The target was a Heyndrickxia protein containing a lysozyme inhibitor LprI-like N-terminal domain. Its site was a mostly helical surface on which nonpolar side chains lay among charged ones, and the binder was a nanobody (VHH).

Target sequence: MKKGLLLIAASIIFAGCSNGIYDKAMKKAQEALESGEFEKAAASYALALDEKPEDKNIKELYENTEALIQVKQAIKQDEWDKAFEKANQIRDKKSLSGYLKTELDKYAKLAEENKKANANQKVIKQNNESQNLNQEKSDSKNKTISHSNAGQRNEFLAKLDSIENGMSDLDGLYKNESTVEMKQAEHERYERWDHALNDVYNQLKMTLPSDEMEKLKHKQRQWIIYRDETALQESSKYKGGTHEQVEYLSVAARVTKERCYELVKIYMQ

Starting nanobody: QLQLVESGGGLVQAGGSMRLSCAASRNYLTILMGWHRQAPGKQRELVAKIAFWLEVYADSVKGRFTISRDNTKNTVYLQMNSLKVEDTAVYYCAARRILRGSKYWGQGTQVTVSS

The two are predicted to dock like this:
Amino acid sequence: MKKGLLLIAASIIFAGCSNGIYDKAMKKAQEALESGEFEKAAASYALALDEKPEDKNIKELYENTEALIQVKQAIKQDEWDKAFEKANQIRDKKSLSGYLKTELDKYAKLAEENKKANANQKVIKQNNESQNLNQEKSDSKNKTISHSNAGQRNEFLAKLDSIENGMSDLDGLYKNESTVEMKQAEHERYERWDHALNDVYNQLKMTLPSDEMEKLKHKQRQWIIYRDETALQESSKYKGGTHEQVEYLSVAARVTKERCYELVKIYMQ
Amino acid sequence: QLQLVESGGGLVQAGGSMRLSCAASRNYLTILMGWHRQAPGKQRELVAKIAFWLEVYADSVKGRFTISRDNTKNTVYLQMNSLKVEDTAVYYCAARRILRGSKYWGQGTQVTVSS
């Protein structure tokens, strides 16, 4: 027992000129990831990588964190093609896991949807220029579908209510007052509302007249900015702590929930 | 190639102050920069380094030395206060392109602290 412990200690001692800096940097990076401070995580991984420059795992963690930062920056600047391309470069990496993967998948999906919407807008404009009579019939049919949406509104409101009521399965994650568990719960709430928003939006793409859908697409782009800025602003009162990310996700979930109900109430029926 | 140009150094009395500068010849977005030193008969050791805004110091200089970076000049500074005789060493600027793995060194500058 004493010989085995001594051998382990001797190995640590021989690696020890980097042990304080490397260990502190890796701990700081993991804490920053868990709190959604991706710039701090990247800087911390850079310090760890300087201690072990040939470590492929740290290099990949740094690269993935930097890629997410670049995707978020491109989204904030409405550079949807750049965001989509960058996100796709790292989207399928097996090393991408946990909170970082969830955030990247969310932003990659967002960038893809906005890229597709731009391409569809070009096709619709070309068809409208070529087929004015068909546009008139299409508008009439869409208006008829819109008028028959009254049952659809109640159906979707019931779906949204079911999602809200189902959140009680997360109550246990709040009992220990652990910010890790609370972050997990708020992340799941956000994901459920984000999925619901996609369902609502996709339904509206099928039922709204093309001119109304084009206006909604533009409003939805503005709403995404509003959601992220609102979550950032309201979470900033907890700056530097693990509650900052919990609050960020909580606000993002609330704002997304509110948007789901808003879209159903405005555009369905 | 990345080149490091050091300035500063020289003789100073114990309790005094000195500032070292190191300019990098190229503006790479992700360069970690820092200072190491080698005293006579000793191994080269970290003094301080900076990654973006995160600063790391050796315990022996914490509170006395300050590393800073001017990104517009690709220059890192080491402000050394309350100097001690044991701070006598050759001070080397170091830089690493974070993803490339290669570490670049300056030629070194002598700092001598007299009692």

Residues are numbered sequentially along each chain, without an antibody numbering scheme. At the start, the nanobody's CDR2 loop lay across target A43 and L47, CDR3 reached toward target Y62, and all three CDRs met target D50. Nothing was measured: the complexes were predicted, and each effect on binding was computed from the modelled interface. Each design made one or more swaps in the running best and was compared with it.

## Design 1: F52->Y/L54->Y/R96->F

In CDR2, F52 rested on target A43, and L54 on target A43, S44 and L47. In CDR3, R96 lay against target P53 and formed a salt bridge with D50. Predicted affinity fell sharply. The nanobody could not be placed reliably, so its new contacts were unknown. Losing a charge pair or crowding the helix might have been responsible, but the swaps could not be separated.

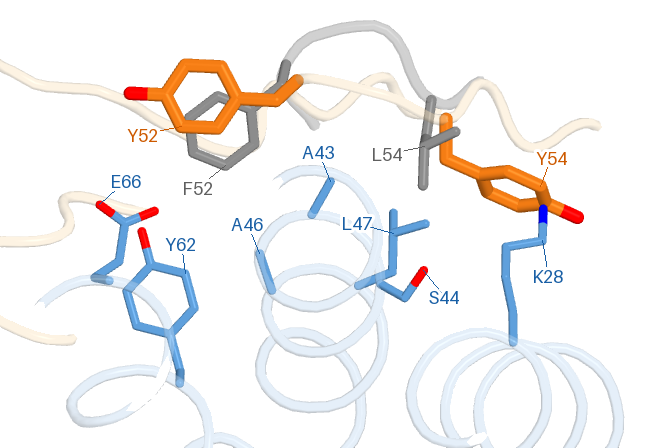
L54->Y and F52->Y on the earlier pose near target A43, S44 and L47, with old side chains gray, new ones orange and target residues blue. Each close-up shows one of several predicted models, with close polar atoms joined by dashes; the discussion ignores those that don't recur across predictions.

## Design 2: L32->V

The CDR1 leucine touched target L47 and D50. Shortening it was computed to be favorable, and this design became the running best. In a shifted pose, V32 kept D50 and exchanged L47 for target A46. The smaller side chain may have let the loop settle more comfortably against the helix.

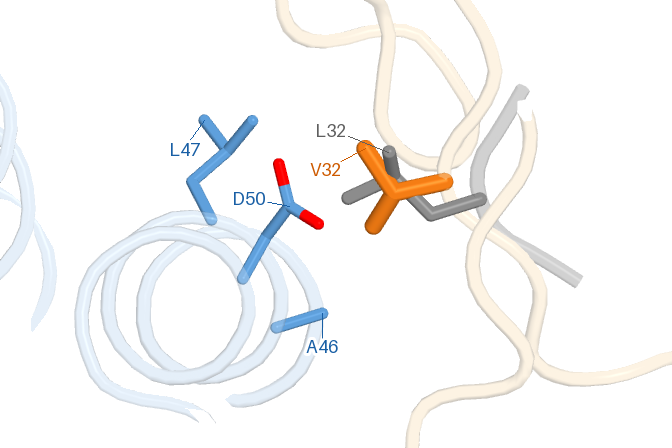
L32->V beside target A46, L47 and D50.

## Design 3: K49->H

K49 in CDR2 lay along target L47 and formed salt bridges with D50 and E51. With histidine, computed binding went down steeply, and no dependable pose emerged. Histidine is shorter than lysine and mostly uncharged at neutral pH, so it probably could not satisfy the acidic pair.

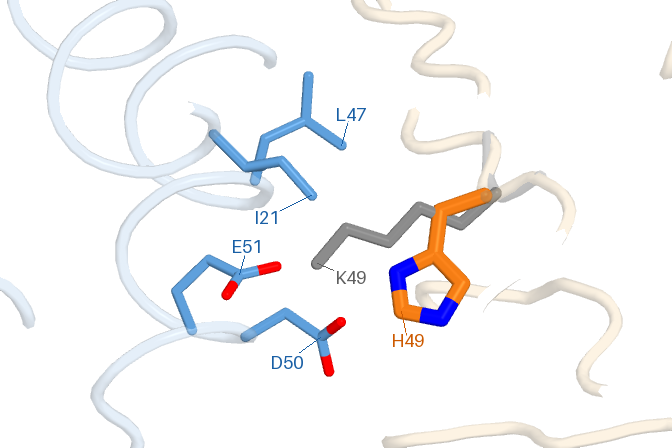
K49->H on the earlier pose, with target I21, L47, D50 and E51.

## Design 4: F52->G/L54->F/V56->L

Within CDR2, F52 touched target A43, L54 covered target K40, A43, S44 and L47, and V56 met target I21 and L47. Predicted affinity was lower. The nanobody moved, leaving G52 only grazing A43, F54 on target K28, S44 and L47, and L56 reaching additionally to target K24 and A25. Removing the ring at 52 or enlarging 54 could have disturbed the fit, though no swap could be blamed individually.

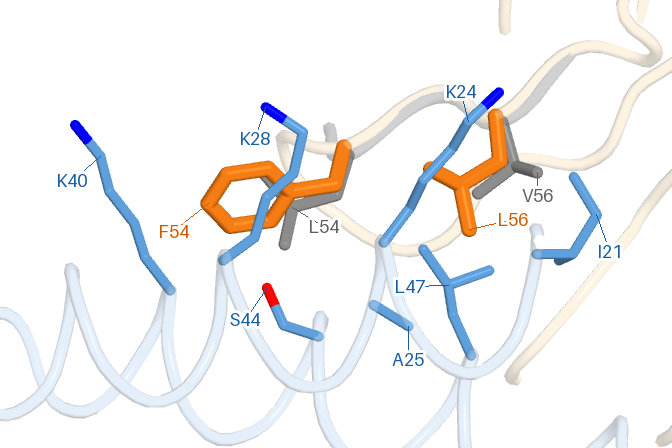
L54->F and V56->L near target I21, K24, K28, S44 and L47.

## Design 5: L99->W

L99 in CDR3 leaned on target Y62 and E63 and made a backbone hydrogen bond to target K59. The swap was computed to be unfavorable. The nanobody adopted a different pose, in which W99 had no consistent partner. The indole was perhaps too bulky for the space that leucine had occupied.

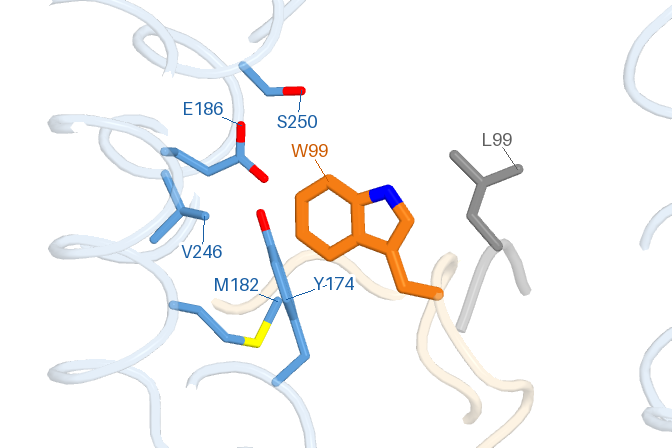
L99->W with target Y174, M182, E186, V246 and S250.

## Design 6: L29->S/W53->T/S102->P

W53 in CDR2 spread over target E39, K40 and A43, whereas L29 in CDR1 and S102 in CDR3 had no lasting contact. Predicted affinity was far lower, and the model gave no trustworthy placement. Residues away from the interface can still shape a loop, and proline restricts the backbone, but this design alone could not distinguish such effects from the loss of tryptophan.

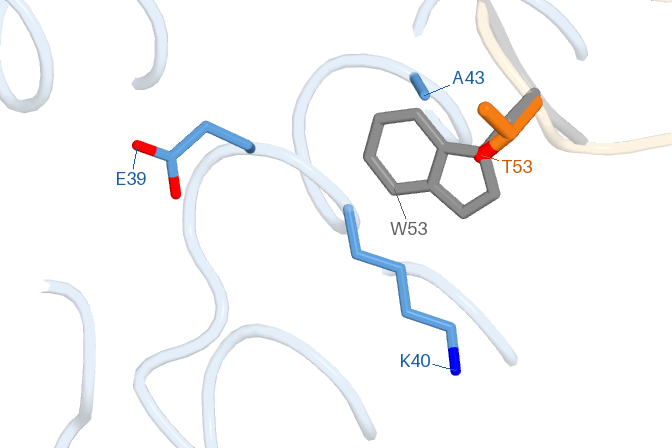
W53->T on the earlier pose, beside target E39, K40 and A43.

## Design 7: W53->T

Here the tryptophan over target E39, K40 and A43 was replaced alone. Computed binding was essentially unchanged, and design 2 remained the running best. The pose moved, and T53 found no steady partner. The large ring therefore appeared dispensable, suggesting that the fall in design 6 came from the other swaps or from the combination.

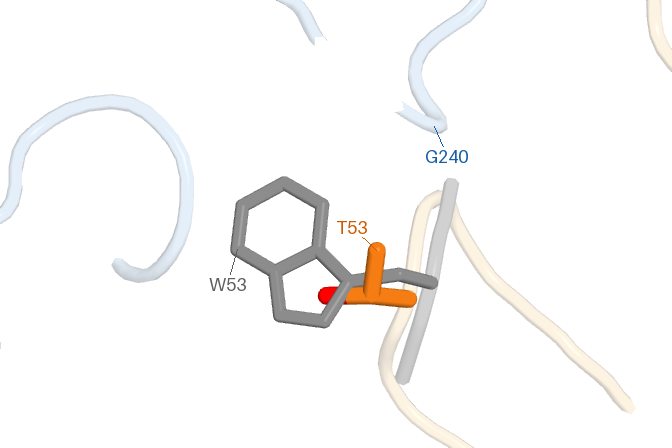
W53->T with target G240.

## Design 8: I98->V

I98 in CDR3 sat among target A46, L49, D50 and Y62. Predicted affinity held about level, and the swap was not kept. In an adjusted pose, V98 lost Y62 but retained the rest, so the shorter branched side chain apparently supplied enough of the packing.

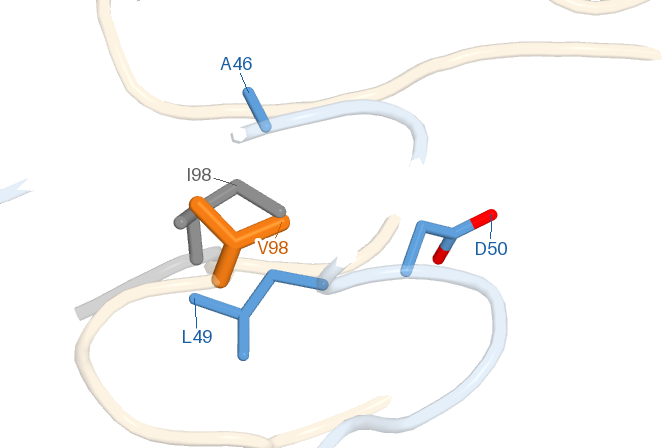
I98->V against target A46, L49 and D50.

## Design 9: F52->M

The CDR2 phenylalanine on target A43 gave way to a flexible nonpolar chain. The swap was computed to be roughly neutral, leaving the running best in place. M52 still reached A43 despite a shift in pose, which suggested that this contact did not require an aromatic ring.

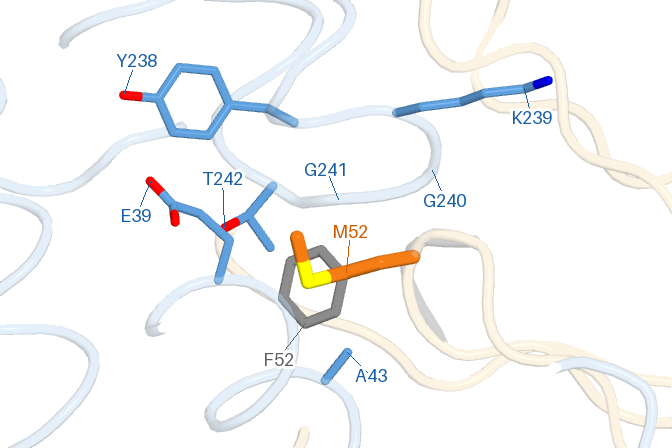
F52->M with target E39, A43 and the stretch from Y238 to T242.

## Design 10: T30->S/L99->V/G101->T

T30 in CDR1 touched target Y62. In CDR3, L99 met target Y62 and E63 and had a backbone hydrogen bond to K59, while G101 had no regular contact. Predicted affinity rose, and all three swaps entered the running best.

In the shifted complex, S30 only brushed Y62, V99 lay against K59, Y62 and E63, and T101 engaged the target loop residues P53 and E54. Binder R96 lost its packing against target D50. The added loop contact was a plausible source of the gain, although this design did not isolate it.

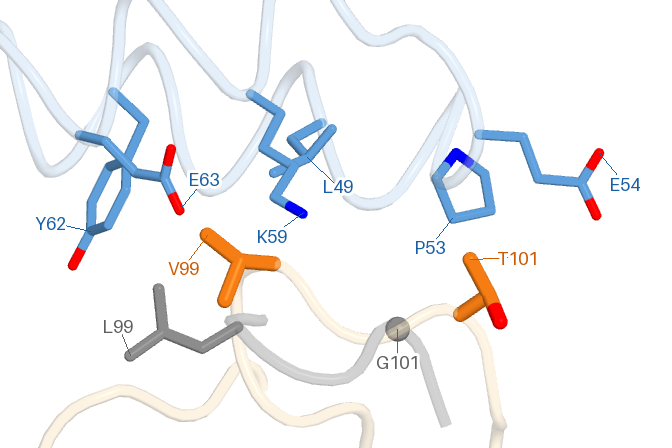
L99->V and G101->T near target P53, E54, K59, Y62 and E63.

## Design 11: T101->G

This swap removed the threonine side chain from target P53 and E54 while retaining binder S30 and V99. Computed binding went down, so T101 stayed. Glycine made no persistent contact, and gains elsewhere in the shifted pose, including a salt bridge from binder D59 to target K24, did not compensate. Threonine thus seemed to contribute in its own right, through packing or by making CDR3 less flexible.

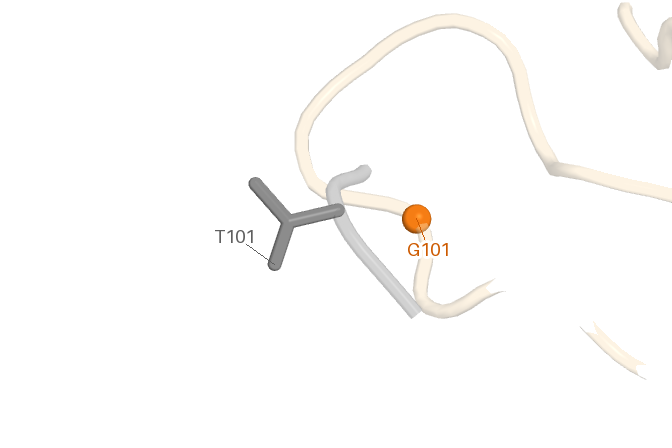
T101->G in the nanobody, with no target residue near enough to be drawn.

## Design 12: V56->L

V56 in CDR2, which touched target I21 and L47, was lengthened by one carbon. Predicted affinity was higher, making this the running best. L56 kept both partners and extended to target K24 and K28, whose long lysine stems offer nonpolar surface.

As the pose adjusted, binder Y57 gained a backbone hydrogen bond to K24, binder D59 formed a salt bridge with it, and binder K62 no longer sat near its like charge. Fuller packing and better charge pairing probably both helped. The same swap had been part of design 4, where its companions or the earlier background may have masked its value.

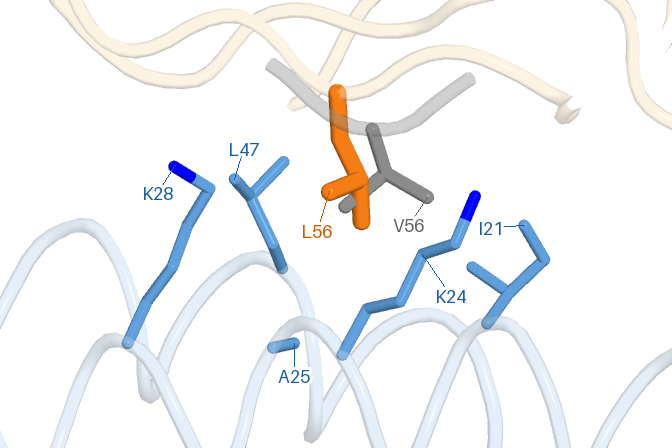
V56->L among target I21, K24, A25, K28 and L47.

## Design 13: W53->S/L54->F/E55->A

Along CDR2, W53 lay on target E39 and K40, L54 covered target K40, A43, S44 and L47, and E55 skimmed target K28. Predicted affinity scarcely moved, and the swaps were not carried forward. After a shift in pose, S53 had no stable contact, F54 kept K40 and A43, and A55 just reached L47. Binder L56 traded target I21 and K24 for A25. This stretch seemed able to repack at little net cost.

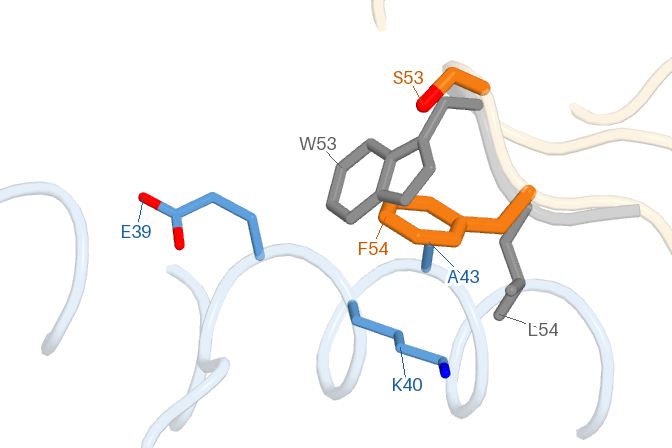
L54->F and W53->S beside target E39, K40 and A43.

## Design 14: F52->N

A small polar amide replaced the ring resting on target A43. Predicted affinity fell. The nanobody was displaced, with N52 meeting target H187, binder L29 meeting target Y190, and binder W53 meeting target Q184. Asparagine is a poor match for an alanine methyl group and probably could not hold CDR2 at A43.

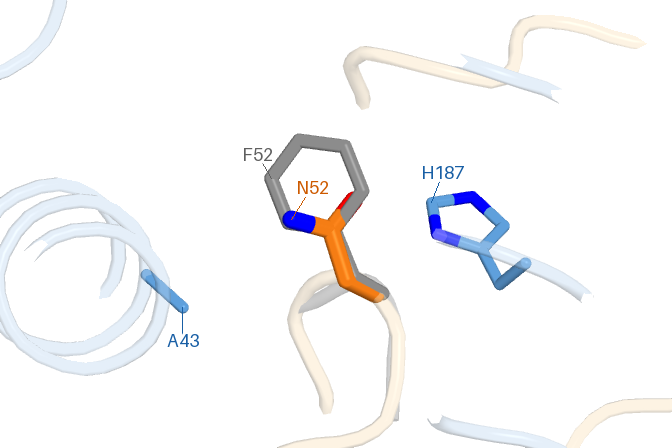
F52->N with target A43 and H187.

## Design 15: R96->N

R96 in CDR3 formed a salt bridge with target D50, hydrogen-bonded to its backbone and lay against target P53. The replacement was computed to be unfavorable. N96 still touched and hydrogen-bonded to D50, but the charge pair and the P53 contact were gone, and binder V99 slipped off target K59 and Y62. A neutral hydrogen bond apparently could not replace arginine's charge and reach.

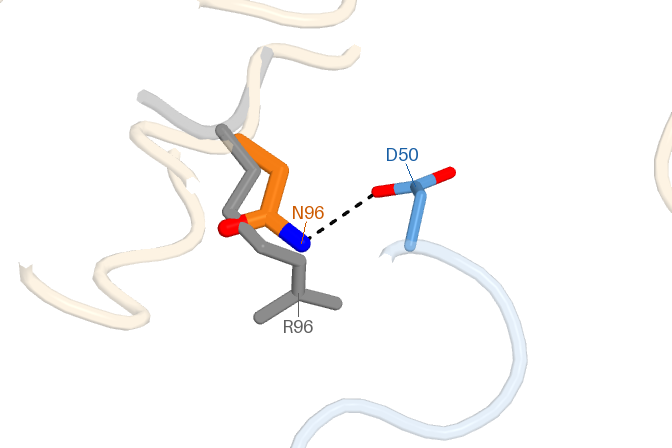
R96->N beside target D50.

## Design 16: E55->Q

E55 in CDR2 made only glancing contact with target K28. Without its charge, computed binding stayed about the same, and the running best was retained. Q55 remained just as marginal, although the pose shifted and binder L56 left target I21. As in design 13, an acid at this position seemed to add little.

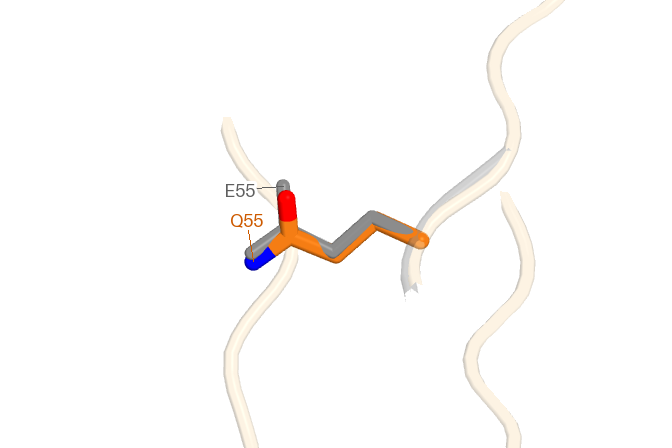
E55->Q in the nanobody, with no target residue within drawing range.

## Design 17: F52->I

The phenylalanine on target A43 was exchanged for a branched aliphatic residue. Predicted affinity fell a long way. The pose shifted, and I52 held no consistent contact. Since methionine had been tolerated, albeit in an earlier background, branching next to the backbone may have been the difficulty. The contacts alone did not explain the size of the fall.

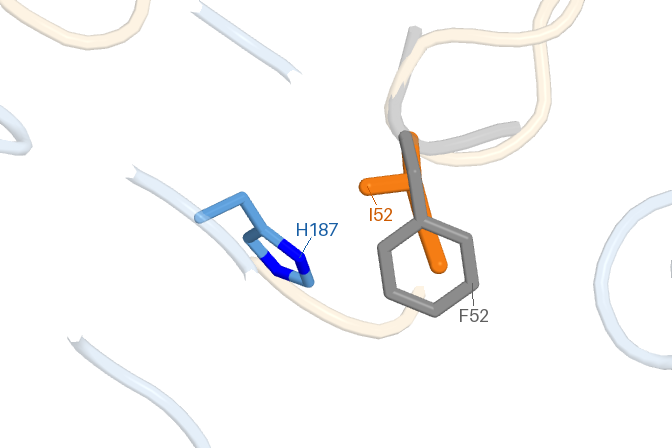
F52->I with target H187.

## The overall best and what the target favored

Design 12 was the overall best, carrying T30->S/L32->V/V56->L/L99->V/G101->T. Its predicted affinity was far higher than that of the starting nanobody, and its interface was modelled with confidence.

Final nanobody: QLQLVESGGGLVQAGGSMRLSCAASRNYLSIVMGWHRQAPGKQRELVAKIAFWLELYADSVKGRFTISRDNTKNTVYLQMNSLKVEDTAVYYCAARRIVRTSKYWGQGTQVTVSS

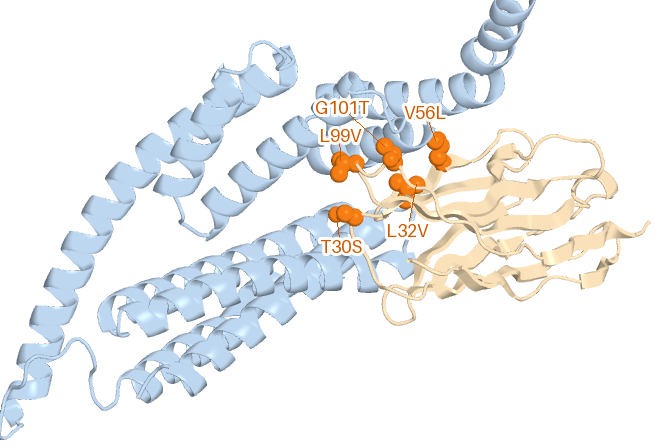
The whole final complex, with the target pale blue, the nanobody pale orange and side chains that differ from the start as orange spheres.

The predictions favored long, positively charged side chains facing the target's acidic patch: binder K49 paired with target D50 and E51, and binder R96 with D50. Around them, size mattered. Compact valine was preferred at binder position 32, against target A46, and the longer leucine at 56, among target I21, K24, K28 and L47. Binder position 52 suited phenylalanine or methionine on target A43. In CDR3, the models favored modest aliphatic residues at 98 and 99, near target Y62, and threonine at 101 against target P53 and E54. Binder positions 53 to 55 were comparatively permissive.

The same predictions argued against shorter, neutral residues at binder positions 49 and 96, asparagine or isoleucine at 52, tryptophan at 99 and glycine at 101.